# Fitting an antibody to a bacterial NIPSNAP domain-containing protein

The target was a bacterial NIPSNAP domain-containing protein: MNSEIWNPAPFMKPMGGDQALGGVYEMRTYTYEPGSIPELLKRWESSLPEREKHSPLAAGMFTEFGGLNRWMHIWPYKDLNHRAEIRERKIEGWPSGAPGRVSQENKIMVPASFSPMH

The starting antibody Fv, numbered sequentially along each chain, was: VH: QVQLQESGAELVRPGASVKLSCKASGYTSYYYPFNWVKQRPGQGLEWIGNIRPSNGKTNYNQKFKDKATLTVDKSSNTAYIQLSSPTSEDSAVYYCTRLYRGVYYWGQGTTLTVSA VL: DIQLTQSPALMSASPGEKVTMTCSASSSVYSVYWYQQKPRSSPKPWIYLNPYLASGVPARFSGSGSGTSYSLTISSMEAEDAATYYCQQDLSKTSTFGGGTKLELK

Predicted structure:
């Protein structure tokens, strides 16, 4: 069993409340070279408002401990067709990446019926 | 929870300087522009322009470029609209709006009456 | 600037009728926002990022369309739906609103 501690990005609103934003959620997790996360967060903060004109960000978090320089973010979509449409769009300042990306992992998730995200 | 609180109703004479405000709370970023929208009685919505708090950059509807001046006080998270040489044509409700999580939130509106 | 033209400007519907109003853009946009406004009230977010319903909006409302043509539909008119509906686009550095569709109860 593995445990990890994730910190919300500085530009994230505190989590909680009603967040029923879609039928599916995509979780994207990136690993970066050491030292890259602070610059990545700055780039995200400046670019996120334009991206949110297309679909909302459900969560954005990064690792603080353990030497793993990881960035995780979650996007709601109505369904996978909607995701495909959004991801084909040309958005000013997006994608908002930084140099030093090592790897990424993507997961498609469906919220549980009792989740505030359903 | 994000909120936009606009200044109170104003009654001014033609030509008198007028400056309306919109204070935001609950935003954790200075990159979300404040937008201003005008609505005359019985008429539709007109976008006036916006201003980005992080750098003060403005974009204006050409119709309002010589009428409205947008400023922002970053430290108080408050946006301002100043109307030059107000006339009866400027009598309207003025709204501020800001994007948050895909939704534009609206202030309650400020009624400006320009009366001779 | 991208112009938005709403049609019709004025319409009436009886309780139970299906209502459809349109918002046409002068050039392609990725999505539109819809607002409901009643007299002496501020506009309320109604449909955002077409087709999402804003919080508290009844399921009888839906948004559709893409590119230059968008629609708001009420599957079954209710008295409380009488209001003016505006569409908005926010594709570039500027934003525009449509002229509105006033929906009256017949």
């Amino acid at each position: 069993m593995n445990s990890e501690i994730w910190n919300p990005a500085p530009f994230m609103k505190p989590m909680g409340g009603d967040q029923a934003l879609g039928g599916v959620y995509e979780m994207r997790t990136y690993t970066y070279e050491p030292g890259s996360i602070p610059e990545l967060l700055k780039r995200w903060e400046s670019s996120l408002p334009e991206r949110e004109k297309h679909s909302p960000l459900a969560a954005g978090m990064f690792t603080e401990f353990g030497g793993l320089n990881r960035w995780m973010h979650i996007w709601p979509y109505k369904d996978l067709n909607h995701r495909a449409e959004i991801r084909e769009r040309k958005i000013e300042g997006w994608p908002s990446g930084a140099p030093g990306r090592v790897s990424q992992e993507n997961k498609i998730m469906v919220p549980a019926s009792f989740s505030p995200m359903h | 929870q994000v909120q936009l609180q606009e200044s109170g109703a104003e009654l001014v004479r033609p030509g008198a300087s007028v400056k309306l405000s919109c204070k935001a709370s609950g935003y954790t970023s200075y990159y979300y522009p404040f937008n201003w929208v005008k609505q005359r009685p019985g008429q539709g919505l007109e976008w006036i322009g916006n201003i980005r708090p992080s750098n003060g950059k403005t974009n204006y509807n050409q119709k309002f470029k010589d009428k409205a001046t947008l400023t922002v006080d970053k430290s108080s998270n408050t946006a301002y609209i100043q109307l030059s040489s107000p006339t009866s044509e400027d009598s309207a409700v003025y709204y501020c709006t800001r994007l948050y999580r895909g939704v534009y939130y609206w202030g309650q509106g400020t009624t400006l009456t320009v009366s001779a | 600037d991208i112009q938005l033209t709403q049609s019709p400007a004025l319409m009436s519907a009886s309780p139970g009728e299906k209502v459809t109003m349109t918002c046409s853009a002068s050039s392609s946009v990725y999505s539109v926002y819809w607002y409901q406004q009643k007299p002496r009230s501020s506009p309320k977010p109604w449909i955002y990022l077409n087709p999402y319903l804003a919080s508290g909006v009844p399921a009888r409302f839906s948004g559709s369309g893409s590119g230059t043509s968008y629609s708001l539909t009420i599957s079954s008119m209710e008295a409380e739906d009488a209001a003016t509906y505006y569409c908005q686009q926010d594709l570039s550095k500027t934003s525009t609103f449509g002229g509105g569709t006033k929906l009256e109860l017949k």

All structures here were computed, so every effect on binding is a prediction rather than a measurement.

## CDR-H3 and CDR-L1 along target residues 52 to 56

Our model suggested that heavy-chain R101→G, in CDR-H3, enhanced recognition of the target. The arginine had only grazed target M12, E52, P56, L57 and A58, and the glycine made similarly faint contact with target K13, E52 and P56. These contacts did not explain the gain, though shedding a long, underused side chain may have let the loop settle more comfortably. The mutant became the parent, the design on which the next substitution was made.

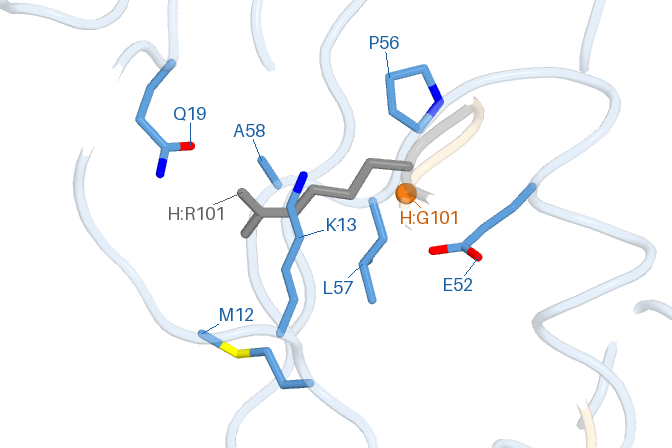
Heavy-chain R101→G near target M12, K13, E52 and P56, with the old side chain in gray, the new residue in orange and target residues in blue. The close-ups each come from a single predicted structure, whose polar contacts are dashed; some don't hold up in repeat predictions, and the text doesn't count them.

The light-chain Y30→H mutant was predicted to bind about as strongly as the parent. In CDR-L1, histidine rested against target H54 and R89 just as tyrosine had, and kept the backbone hydrogen bond to R89, suggesting that either ring could do the job. Light-chain S92 gained a backbone hydrogen bond to target K53, but with no overall benefit, tyrosine stayed.

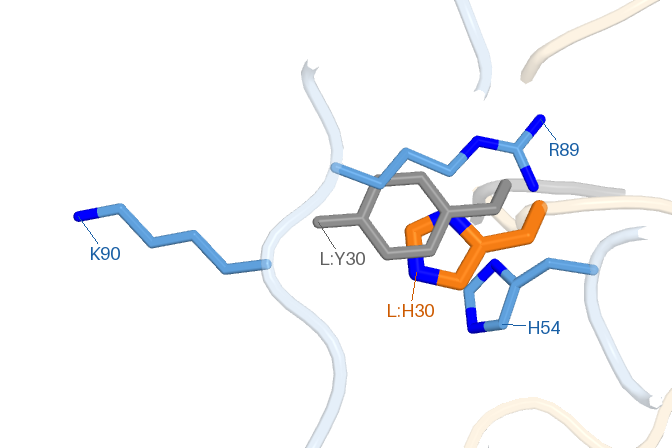
Light-chain Y30→H beside target H54, R89 and K90.

Set against the parent, heavy-chain L99→M was predicted to be an equivalent binder. This CDR-H3 leucine lay against target P49 and E52, whereas methionine lay against E52 and K53. Light-chain Y48 and S92 picked up contacts with target P56 and K53, respectively, while heavy-chain Y32 lost its packing against target E52. One hydrophobic side chain seemed able to stand in for the other, and leucine was retained.

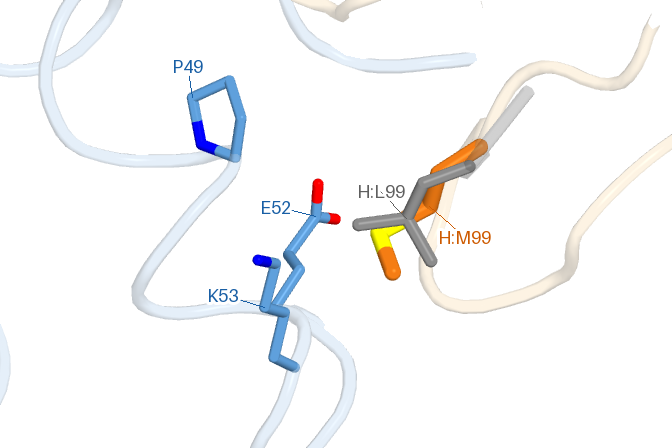
Heavy-chain L99→M with target P49, E52 and K53.

## The light-chain loops near target P56 and H54

When light-chain Y52→R was introduced, the modeled complex was tighter. The CDR-L2 tyrosine had leaned on target L21, P56 and H82. Arginine kept the P56 contact and formed hydrogen bonds to the target backbone at L21 and P76. Its long side chain ends in hydrogen-bond donors well suited to backbone carbonyls, a likely source of the gain. This mutant became the parent.

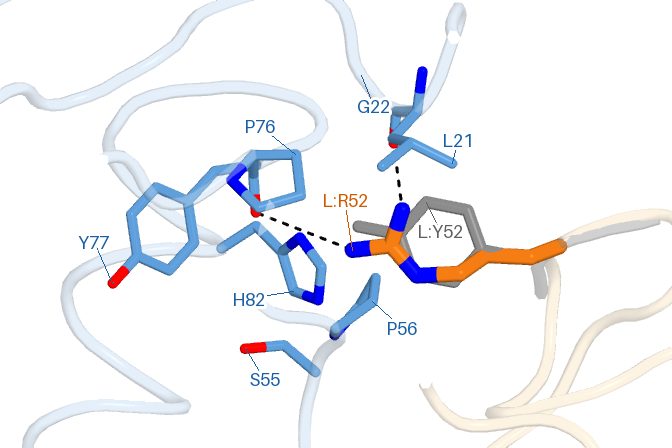
Light-chain Y52→R among target L21, P56, P76 and H82.

The light-chain R52→N mutant was built from that new parent, and was predicted to be a far weaker binder. Asparagine held no lasting contact with the target. Heavy-chain S29 and G101 and light-chain L49 also lost contacts, and new hydrogen bonds to the target backbone at S46 and K53 did not compensate. Asparagine was probably too short to reach a surface that both tyrosine and arginine could touch, and arginine stayed.

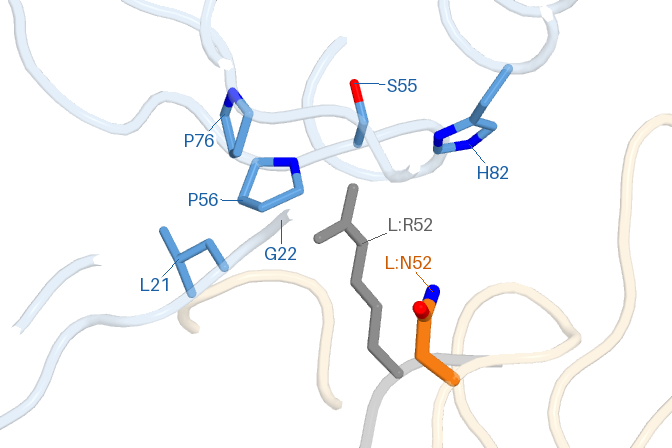
Light-chain R52→N with target L21, P56, P76 and H82.

In simulations of the complex, light-chain Y30→R was predicted to bind less favorably than the parent. Arginine kept contact with target H54, lay against K53 and hydrogen-bonded to its backbone, but gave up the packing against R89. It also brought a positive charge close to target K53 and R89, a likely repulsion that tyrosine and a mostly neutral histidine would avoid. Heavy-chain Y32 and L99 lost their packing against target E52 as well, and the substitution was dropped.

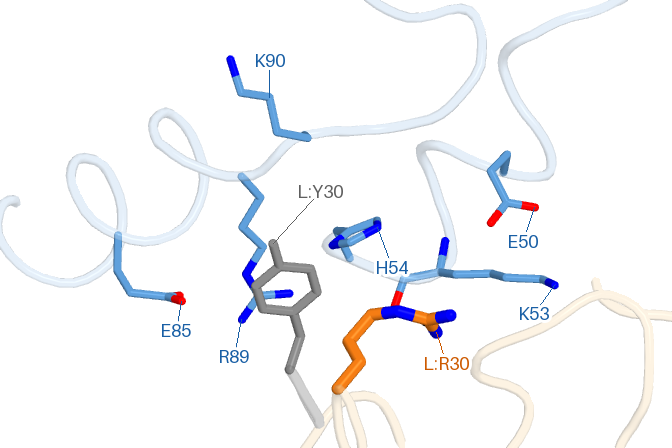
Light-chain Y30→R near target K53, H54 and R89.

## The heavy-chain loops around target E52

The model suggested that heavy-chain Y100→R improved recognition of the target. Tyrosine had rested against target K13, while arginine formed a salt bridge with target E52 and a hydrogen bond to the backbone of target F11. Here the added positive charge had an acidic partner, which may have outweighed the loss of contact between heavy-chain S29 and target E45. The substitution was carried forward.

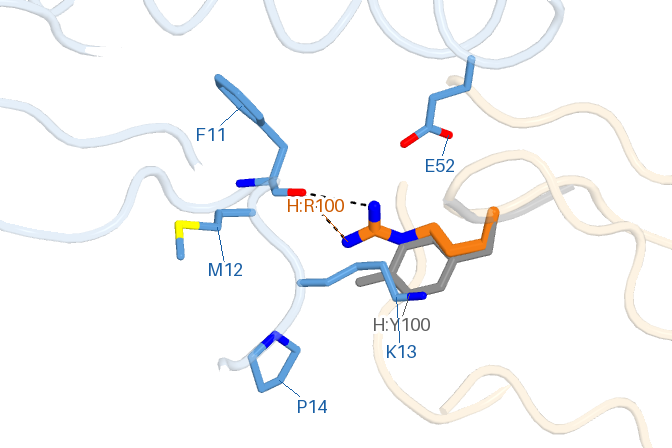
Heavy-chain Y100→R beside target F11, K13 and E52.

The heavy-chain R52→I mutant, altered in CDR-H2, was expected to bind about as strongly as the parent. This arginine had only skimmed target S46 and E50, and isoleucine found no steady partner, although light-chain D90 gained a backbone hydrogen bond to target K53. The position appeared to contribute little with either side chain, and the parent was kept.

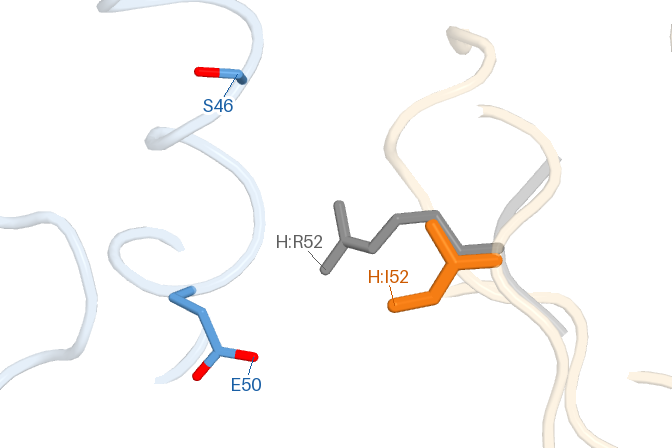
Heavy-chain R52→I with target S46 and E50.

Compared with the parent, heavy-chain R100→I was a weaker predicted binder. Isoleucine's side chain could supply neither the salt bridge to target E52 nor the hydrogen bond to target F11, and it merely brushed target K13. Heavy-chain Y32 and L99 also lost their packing against target E52. The short, branched residue apparently offered neither arginine's polar contacts nor tyrosine's broad surface, and it was not adopted.

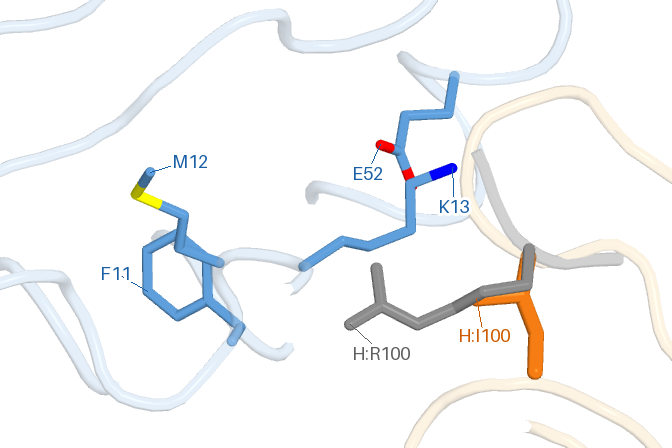
Heavy-chain R100→I near target F11, K13 and E52.

With heavy-chain L99→D introduced, the complex was predicted to be far weaker. Leucine had nestled against target E52 and K53, but the mutant could not be placed reliably on the target, so its contacts were unknown. One plausible explanation was that aspartate removed hydrophobic surface while putting a negative charge next to target E52. Leucine stayed.

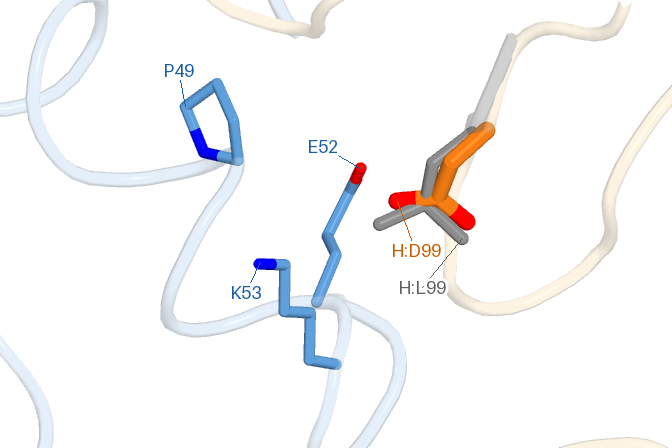
Heavy-chain L99→D, overlaid on the parent's pose, with target P49, E52 and K53.

Heavy-chain L99→F was built from the same parent and was computed to be the weaker binder. Phenylalanine still lay against target E52 and K53, but heavy-chain R100 lost its salt bridge to target E52, and light-chain Y30 lost its backbone hydrogen bond to target R89. A new backbone hydrogen bond between light-chain D90 and target K53 did not make up the difference. Since flexible methionine had been tolerated, the rigid ring may have disturbed its surroundings. The parent was unchanged.

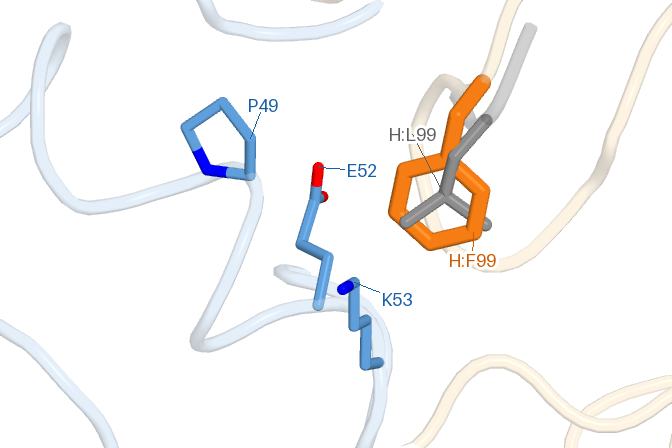
Heavy-chain L99→F beside target P49, E52 and K53.

## The light-chain loops near target H82 and K53

In simulations, light-chain P51→F was predicted to bind more favorably than the parent. The CDR-L2 proline had made no lasting contact, whereas phenylalanine reached target K78 and H82. An aromatic ring can sit against both a lysine's hydrocarbon stem and a histidine ring, and this added packing probably helped. Light-chain S31 also gained a hydrogen bond to the backbone of target K53. The mutant became the parent.

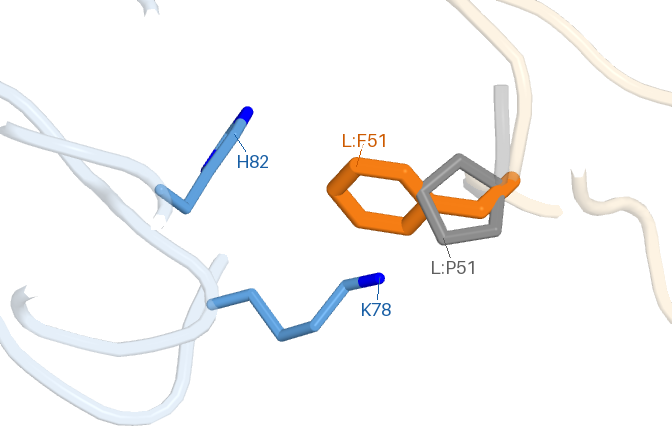
Light-chain P51→F with target K78 and H82.

Our model suggested that light-chain S31→I, in CDR-L1, hindered recognition of the target. Serine's hydrogen bond to the backbone of target K53 gave way to packing against target K53 and H54, and light-chain D90 gained a salt bridge to that lysine. A small hydroxyl seemed to suit this polar spot better than a bulkier hydrocarbon, and serine was retained.

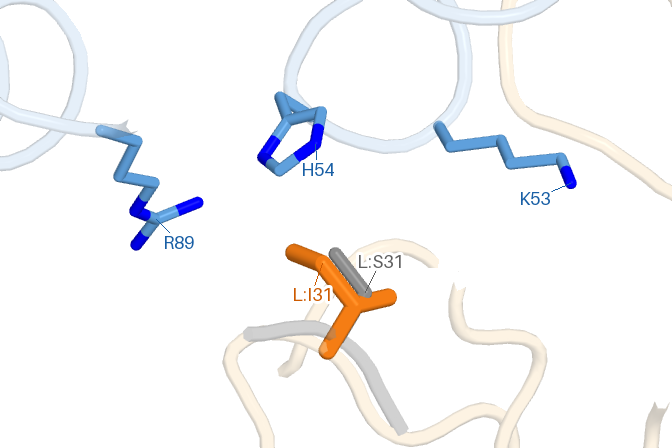
Light-chain S31→I near target K53, H54 and R89.

The light-chain L49→F mutant was expected to bind far less strongly than the parent. The CDR-L2 leucine sat against target K53, H54 and S55, and phenylalanine extended that footprint to E52 and P56. Around target K53, however, light-chain S31 and S92 lost their hydrogen bonds, while light-chain Y33 gained one and D90 formed a salt bridge. This exchange did not clearly explain so large a drop, though the bigger ring may have crowded a close fit. Leucine was kept.

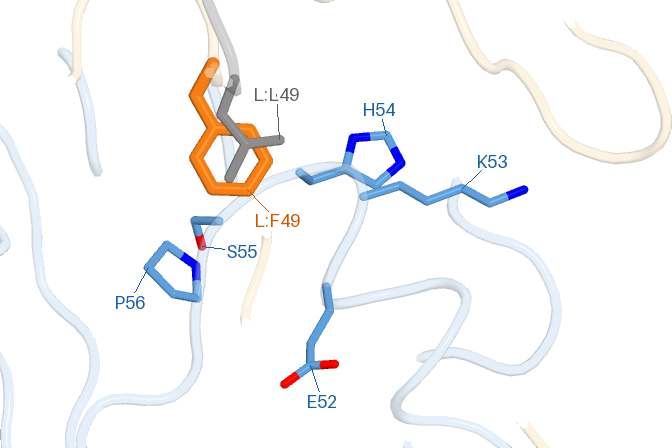
Light-chain L49→F along target E52, K53, H54, S55 and P56.

## CDR-H3 beside target K13

Set against the parent, the heavy-chain R100→Y reversion was predicted to be an equivalent binder. Tyrosine kept the contact with target K13 but gave up the salt bridge to E52 and the hydrogen bond to F11. Meanwhile, heavy-chain T28 settled against target F11 and hydrogen-bonded to its backbone, and heavy-chain Y31 met target P49. These gains may have compensated, suggesting that arginine's earlier advantage depended on the rest of the design. Arginine stayed.

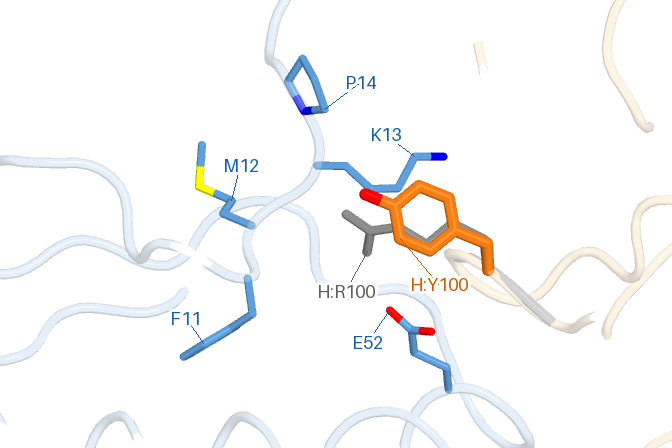
Heavy-chain R100→Y with target F11, K13 and E52.

## The interface as a whole

The best design combined heavy-chain Y100→R/R101→G with light-chain P51→F/Y52→R. It was predicted to bind far better than the starting antibody, and its interface was modeled with confidence.

Its sequence was: VH: QVQLQESGAELVRPGASVKLSCKASGYTSYYYPFNWVKQRPGQGLEWIGNIRPSNGKTNYNQKFKDKATLTVDKSSNTAYIQLSSPTSEDSAVYYCTRLRGGVYYWGQGTTLTVSA VL: DIQLTQSPALMSASPGEKVTMTCSASSSVYSVYWYQQKPRSSPKPWIYLNFRLASGVPARFSGSGSGTSYSLTISSMEAEDAATYYCQQDLSKTSTFGGGTKLELK

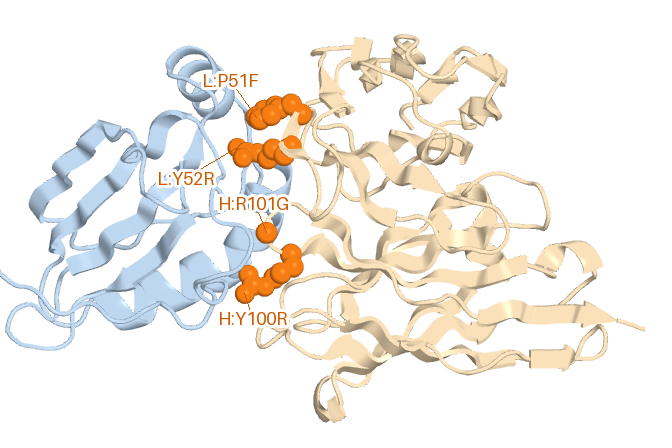
The whole final complex, with the target in pale blue, the antibody in pale orange and the side chains that differ from the start as orange spheres.

The predictions favored a binder centered on target E52 through P56, with heavy-chain S29, Y31 and Y32 lining the helical stretch from target E45 to E52. At the center, they favored medium-sized hydrophobic side chains: leucine or methionine at heavy-chain 99 and leucine at light-chain 49. Small residues did well nearby, with glycine at heavy-chain 101 and a hydrogen-bonding serine at light-chain 31.

Farther out, the models preferred side chains with reach: arginine at light-chain 52 for the target backbone, phenylalanine at light-chain 51 for target K78 and H82, tyrosine or histidine at light-chain 30, and arginine or, in the final background, tyrosine at heavy-chain 100. They argued against phenylalanine at either central leucine, negative charge at heavy-chain 99, positive charge at light-chain 30, a short side chain at light-chain 52, and isoleucine in place of the polar contacts at heavy-chain 100 or light-chain 31.